# Designing a minibinder for a ribosomal-protein-alanine N-acetyltransferase

The target is ribosomal-protein-alanine N-acetyltransferase from Ligilactobacillus equi.

Target sequence: MMMIATFKEFKQKIIRNIFQNQNQLQFASRRLTWAGHEYLLCRAVIPDIAEMLEIQRQVYGGQVPWNEEVFRKELSQKKAHLYLVVRYHDELVAFAGIDLERNPKQAHITNIAVLPQYQGRKIGTMLMELLLTQAQDAGCHLVSLEVATKNQVAQQLYRTLGFRVVKVQTNYYLPEGEDAYLMEKELRRRGTN

Starting binder: MESDKELLERIKNIDEIYLQPFPETEKGKLLPIPDPFSPEEKEIIVEILEEVEKEDLEPEELVEKFKELVAERLPGVDYVDFYYITKEEKKRSQ

Predicted structure:
């Protein structure tokens, strides 16, 4: 009796894992070869948060803009938010997230970070293209993001992807008061007929 | 890492089980890989689970049979294992 019920519980938990909740954004985990390297792309899950925090610490020079509670909240918003993680040889090396705002059909890139030692492999480009595809598939007409006015490397990446500066937001990054550019990319309708 | 018998003894305390279809991680680590299967592969996995559940075997033998059938029937999958999250780990965010 108990051992039979144990396998039923095992079965139900496996089924729940391999079928996503219908009320969340979909992203099937996959291997992807990009610029000569193979990566594993997954939706971020709670166990990933510790490594995402460490990436954040290294990218922002010890500052931790989002703590564990913020990441948990963001990952729980599965209807409107999608966070992706990138693994190389099992190491979590990057993450990025998007908020898919349906009205007025706009999406917003909330965060993107790549471990410094893996910068220069176009992983940021890969993540951005994946998130832009998600926005396109969701029917968004516009994608926006903020970037520090001093971060010229990230700005150049976004310009290459078709983003343009639409305004300056003064004192956007608290408590330092650093300015940000609001950048936007218009999305075209899918190939017609 | 954990034997099938050990997993089954702990199942009551497990909140989520991730089936890992990428058997050869470089450091032997199990990863929490969500949704690694195609729709067709998911159908096959459900069929295998239902087929195995009907066999007159001990639960640890059922789990082993499930792993064998997945490796046999899913193209490109040589091995499966399990990553799991306990109920306590899930609730730790206070």
């Amino acid at each position: 009796m108990m051992m039979i019920a144990t396998f039923k519980e095992f079965k139900q938990k496996i089924i729940r894992n391999i079928f996503q909740n219908q009320n969340q954004l979909q992203f099937a985990s996959r291997r992807l070869t990009w610029a000569g390297h193979e990566y594993l792309l997954c939706r971020a899950v709670i166990p990933d948060i510790a490594e995402m925090l460490e990436i954040q610490r290294q990218v922002y020079g010890g500052q931790v803009p989002w703590n564990e509670e913020v990441f948990r909240k963001e990952l729980s918003q599965k209807k409107a938010h999608l966070y992706l993680v990138v693994r190389y040889h099992d190491e979590l090396v990057a993450f990025a997230g998007i908020d898919l705002e349906r009205n007025p059909k706009q999406a917003h890139i909330t965060n993107i970070a790549v471990l410094p030692q893996y910068q220069g492999r176009k992983i940021g480009t890969m993540l951005m293209e994946l998130l832009l595809t998600q926005a396109q598939d969701a029917g968004c007409h516009l994608v926006s993001l903020e970037v520090a006015t001093k971060n010229q490397v990230a700005q150049q990446l976004y310009r290459t992807l078709g983003f343009r500066v639409v305004k300056v937001q003064t004192n956007y990054y608290l408590p330092e008061g650093e300015d940000a550019y609001l950048m936007e990319k218009e999305l075209r309708r899918r190939g017609t007929n | 890492m954990e034997s099938d018998k050990e997993l089954l003894e702990r199942i009551k305390n497990i909140d989520e089980i991730y089936l890992q279809p990428f058997p050869e991680t470089e450091k032997g680590k199990l990863l929490p890989i969500p949704d690694p299967f195609s729709p067709e592969e998911k159908e096959i996995i459900v069929e295998i689970l239902e087929e195995v559940e009907k066999e007159d075997l001990e639960p640890e033998e059922l789990v082993e049979k499930f792993k064998e059938l997945v490796a046999e029937r899913l193209p490109g999958v040589d091995y499966v294992d399990f990553y799991y999250i306990t109920k306590e780990e899930k609730k730790r965010s206070q």

All structures here are computed models of the complex, and the binding outcomes are predicted from them, not measured.

## 1. D15N/Y18D

With D15N/Y18D, predicted affinity falls sharply against the starting binder, our template until a mutant improves on it. In the binder's first strand, D15 makes a backbone hydrogen bond to target R16, and Y18 rests against target N17. The mutant cannot be placed reliably, so blaming the lost aromatic ring is only a guess.

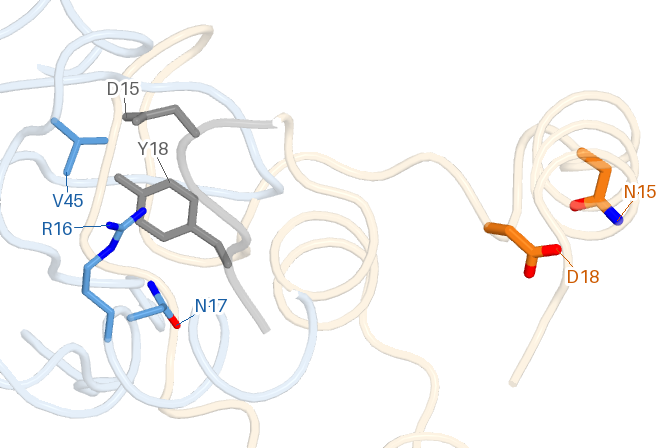
D15N/Y18D overlaid on the template's pose, with old side chains gray, new ones orange, and target R16, N17 and V45 blue. Each close-up shows one of several predicted models, with close polar atoms joined by dashes; the text goes by what most predictions agree on, which may be fewer bonds.

## 2. L8F/I11S/E53Q

L8F/I11S/E53Q is predicted to be very harmful. In the template's first helix, L8 touches target T6, and I11 meets target T6, F10 and K13. Binder E53, in the second helix, lies against target F7 and forms a salt bridge with target K11. No dependable complex emerges, but serine would offer less hydrophobic surface, and glutamine lacks the bridge's charge.

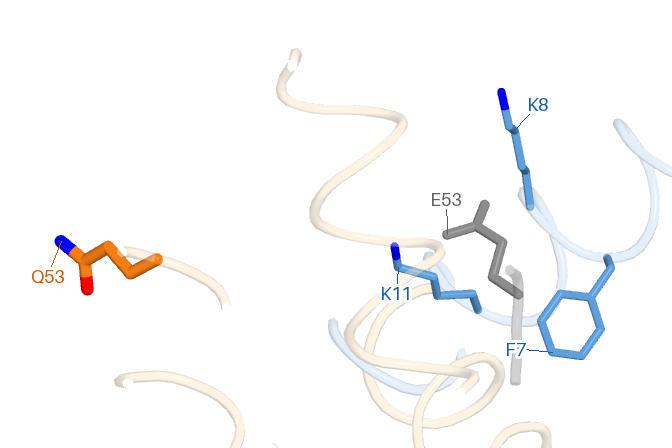
E53Q overlaid near target F7, K8 and K11.

## 3. V63G/S93E

The modelled interaction gets weaker with V63G/S93E. Binder V63, in the third helix, touches target F7 and F10, while S93, in the fourth, touches target R72. Neither replacement holds a steady contact, although glutamate could in principle pair with arginine. Glycine probably leaves the two rings less covered and may loosen the helix.

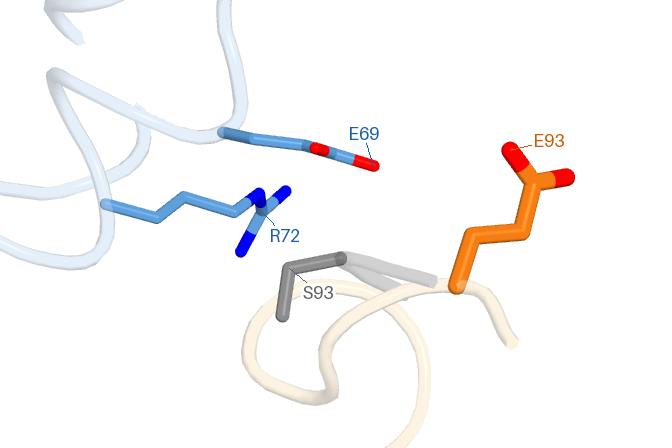
S93E with target E69 and R72.

## 4. E53M/L62S/Y83K

E53M/L62S/Y83K is inferior by the score. Binder M53 touches target F7, K8 and K11, and the salt bridge to K11 passes to binder E50. In the binder's third helix, S62 still meets target F7, with less nonpolar surface than leucine. In its third strand, K83 loses tyrosine's contact with target P47. Poorer hydrophobic packing may outweigh the polar contacts gained elsewhere.

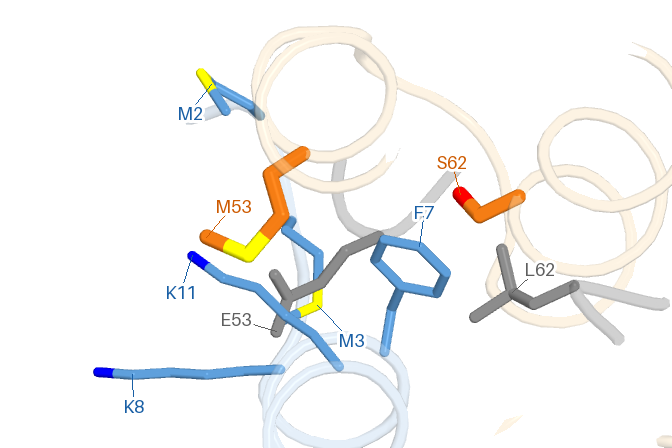
E53M/L62S with target M3, F7, K8 and K11.

## 5. I14G/P34L

I14G/P34L is predicted to be severely damaging. Both are binder loop positions with backbone hydrogen bonds, I14 to target K13 and P34 to target S29. The proline also sits against target C42, R43 and V45. The mutant's placement is uncertain; both mutations may add flexibility where the backbone needs to hold its shape.

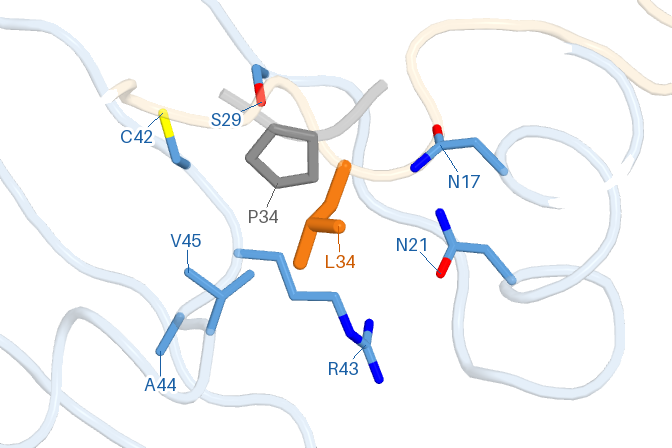
P34L with target S29, C42, R43 and V45.

## 6. D15E/V46I/F82L

For D15E/V46I/F82L, predicted affinity falls steeply. In the template, D15 bonds through its backbone to target R16, V46 in the second helix touches target F19, and F82 in the third strand meets target F10 and I14. The mutant has no trustworthy pose. All three mutations preserve chemical class, suggesting that shape matters at one or more of these sites.

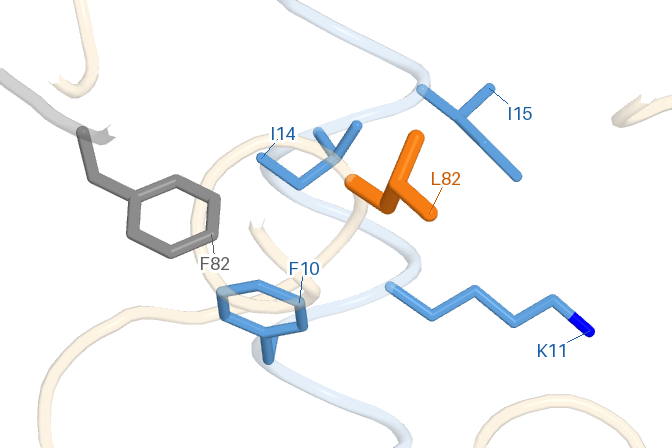
F82L overlaid near target F10 and I14.

## 7. I11W/E53W/F82W

I11W/E53W/F82W is far inferior by the score. The three original residues face the target's N-terminal helical stretch, together covering its F7, F10 and I14. Modelling settles on no clear arrangement for the mutant. Tryptophans may overcrowd this surface despite being hydrophobic, and none can form the salt bridge to target K11.

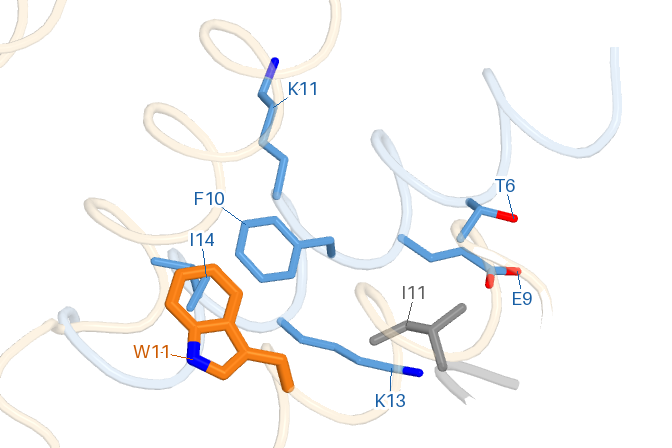
I11W overlaid near target T6, F10 and K13.

## 8. L8S/D35I

With L8S/D35I, the modelled interaction gets much weaker. Binder loop residue D35 hydrogen-bonds to target Q20 and pairs backbone to backbone with target S29, whereas isoleucine only grazes target N21. Binder S8 also loses leucine's contact with target T6. A branched nonpolar residue seems ill suited to this polar site, though either mutation could be responsible.

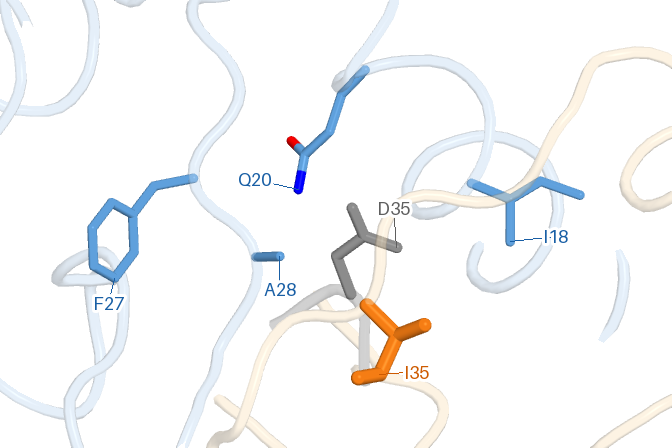
D35I with target Q20, F27 and A28.

## 9. L7F/L49W/E53D

L7F/L49W/E53D is predicted to be strongly harmful. Binder L7 touches target F10, and L49, in the second helix, nestles among target K11, I14 and I15. The new contacts cannot be read reliably. The larger rings may not fit, and binder D53, though still acidic, may be too short to reach target K11.

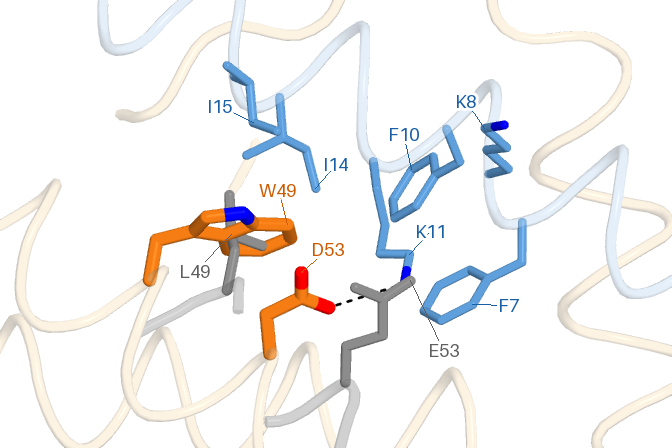
L49W/E53D with target F7, K11, I14 and I15.

## 10. N13D/L62I/S93L

Predicted affinity rises with N13D/L62I/S93L, which becomes the template. Binder I62 keeps leucine's contact with target F7, position 13 has no stable contact before or after, and L93 gives up serine's contact with target R72. Elsewhere, binder L8 gains target F10, while binder Y18 loses target N17. These contacts do not clearly explain the gain.

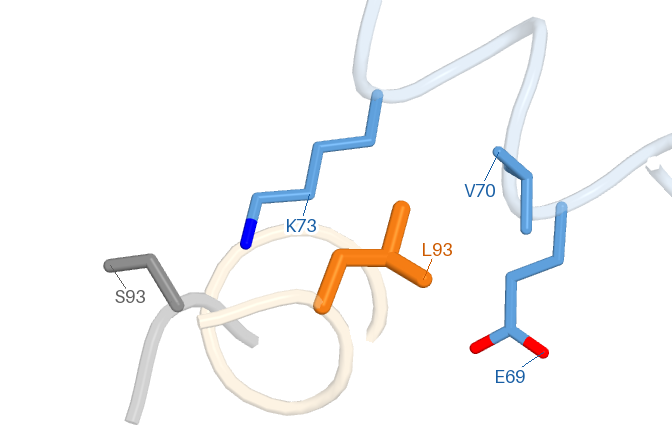
S93L with target E69, V70 and K73, the old binder overlaid on the new pose.

## 11. K42Y/I85D

K42Y/I85D is predicted to be highly damaging to the new template. Binder K42, in the second helix, lies along target I18 and F19 and hydrogen-bonds to the backbone of that I18. Binder I85 has no lasting target contact here. The mutant's pose is unresolved: tyrosine may miss lysine's hydrogen bond, or aspartate may destabilize the third strand.

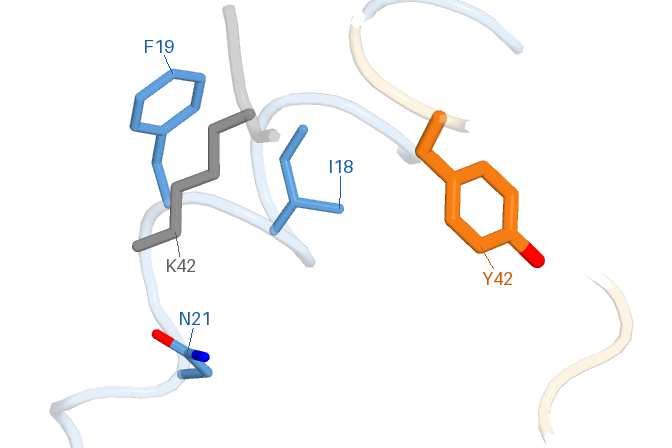
K42Y overlaid near target I18, F19 and N21.

## 12. F22Y/Y83F

F22Y/Y83F is predicted to be harmless, leaving the outcome about level, and is not carried forward. Binder Y22, in the first strand, just brushes target P47, where phenylalanine had no steady partner. Binder F83 keeps target P47 and adds target I46, suggesting that this nonpolar patch has little need of the hydroxyl.

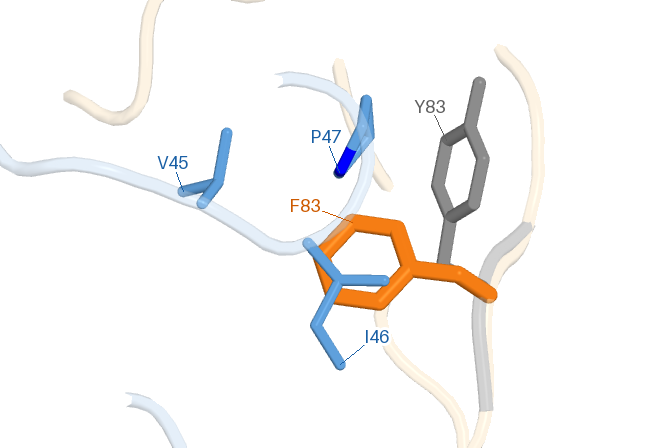
Y83F with target V45, I46 and P47.

## 13. P36L/Y83F

Under P36L/Y83F, predicted affinity falls a long way. No reliable complex is obtained. Because Y83F is tolerated in the previous mutant, suspicion rests on P36L. Binder P36 makes no steady target contact in the template, so its role may be to shape the loop carrying P34 and D35.

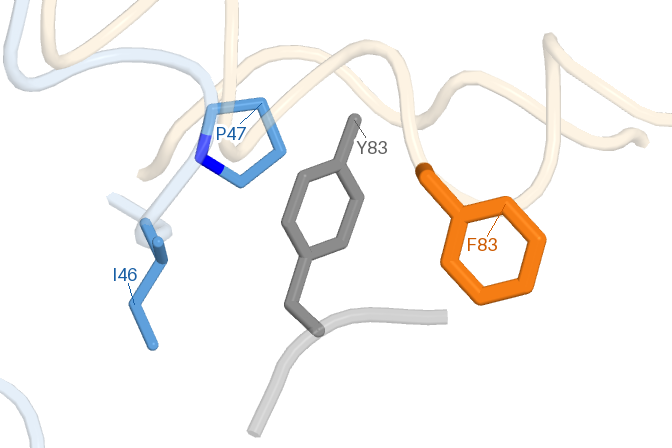
Y83F overlaid near target I46 and P47.

## 14. I33L/E53L/I85M

By the score, I33L/E53L/I85M is greatly inferior. Binder loop residue I33 touches target L40 and C42, while I85 has no steady partner. The mutant cannot be positioned with confidence. Leucine cannot replace the salt bridge from binder E53 to target K11, a plausible cost that is not separable from the other mutations.

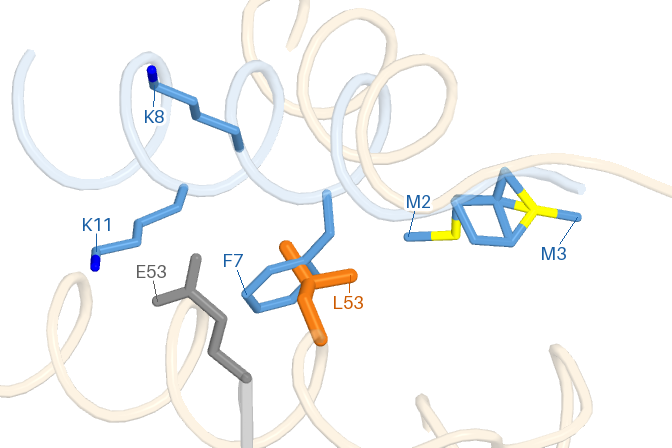
E53L overlaid near target F7, K8 and K11.

## 15. K12Y/L19A/F37V

The modelled interaction gets far weaker with K12Y/L19A/F37V. In the template, K12 in the first helix only skims target E9, and loop residue F37 leans on target I18. Binder L19, in the first strand, touches target I14 and makes a backbone hydrogen bond to target N17. Shrinking two hydrophobic side chains may leave gaps, but there is no credible pose to confirm it.

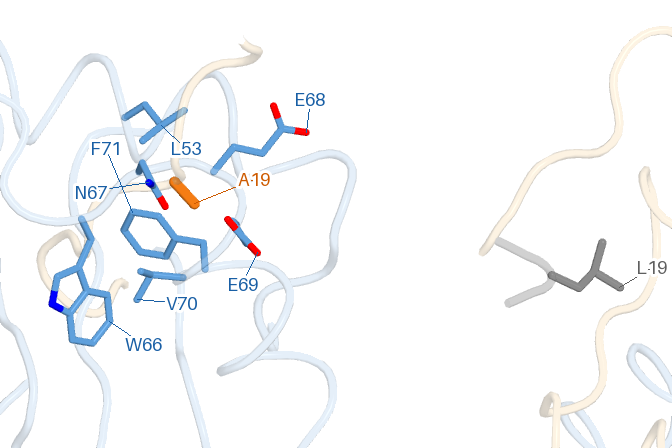
L19A overlaid on the template's pose, with target W66, E69, V70 and F71 drawn.

## 16. P34V/F82I

P34V/F82I is predicted to be very damaging. Binder V34 keeps target R43 and V45 but loses target C42, and binder I82 keeps target F10 but loses target I14. Binder P32 also parts from target P47. Branched aliphatic residues apparently substitute poorly for one or both rings.

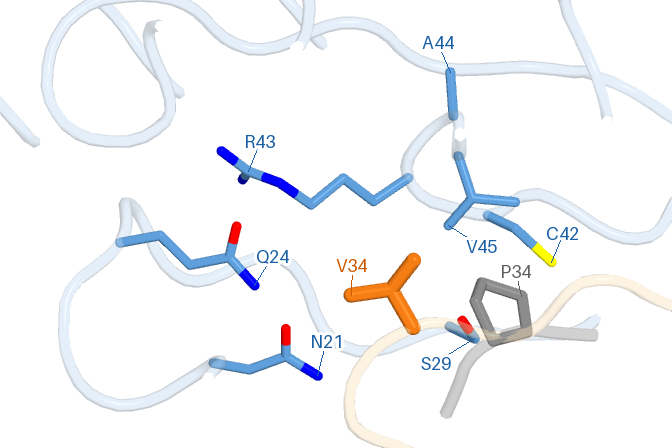
P34V with target C42, R43 and V45.

## 17. P23K/F37P

P23K/F37P is predicted to be advantageous and is kept. Binder P37 retains the contact with target I18, so an aromatic ring is not essential there, and first-strand position 23 has no steady contact before or after. Elsewhere, binder Q20 gains target V45 and P47, and binder K29 forms a salt bridge with target E51. Meanwhile, binder L19 loses target I14, and binder P34 loses target R43 and V45. Removing one proline and adding another may help indirectly by adjusting the backbone.

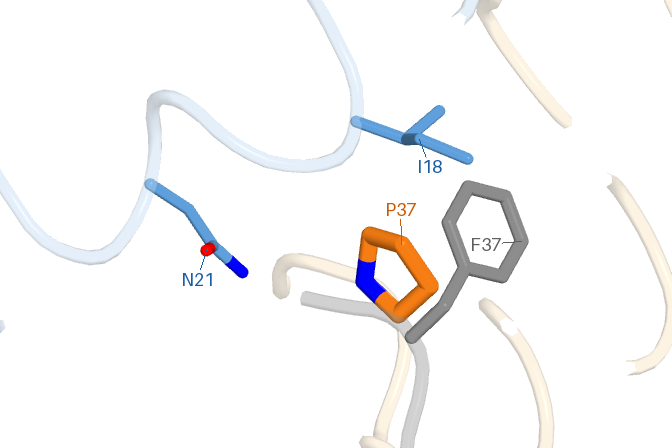
F37P with target I18 and N21.

## What the target wants from a binder

The best design carries N13D/P23K/F37P/L62I/S93L. It is far superior to the start by the score, and its interface is modelled with confidence.

Final binder: MESDKELLERIKDIDEIYLQPFKETEKGKLLPIPDPPSPEEKEIIVEILEEVEKEDLEPEEIVEKFKELVAERLPGVDYVDFYYITKEEKKRLQ

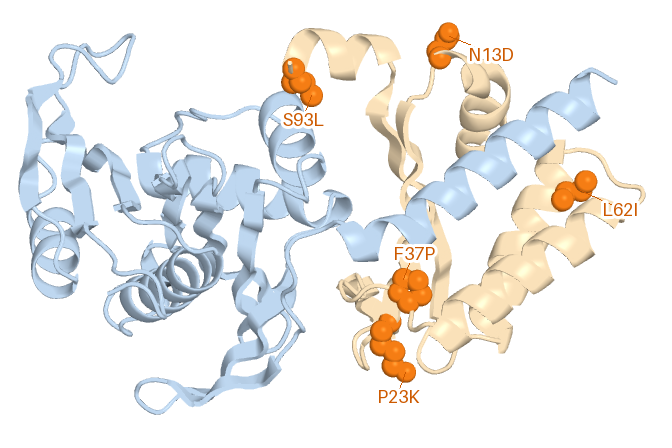
The final complex, with the target pale blue, the binder pale orange and side chains that differ from the start as orange spheres.

The predictions favor a closely fitted hydrophobic surface against target F7, F10, I14, I18 and F19. The binder supplies it through aliphatic L7, L8, I11, I17, I45, V46, L49, I62 and V63, with aromatic F82. Alongside these, the models favor binder E53 for its salt bridge to target K11 and retain the long, polar-tipped K42.

A second patch, target V45, I46 and P47, is covered by binder Q20, F22, P32 and an aromatic residue at 83, either tyrosine or phenylalanine. The binder's loop fares best with prolines at 34, 36 and 37 around a hydrogen-bonding D35. In the final model, binder K29, E89 and R92 add salt bridges to target E51, R72 and E69, respectively.

The predictions argue against tryptophans facing the target's N-terminal helix, small or polar replacements for the hydrophobic contacts, and replacing binder P34, D35, P36, E53 or F82. Because every mutant combines mutations, these preferences for individual positions remain inferences.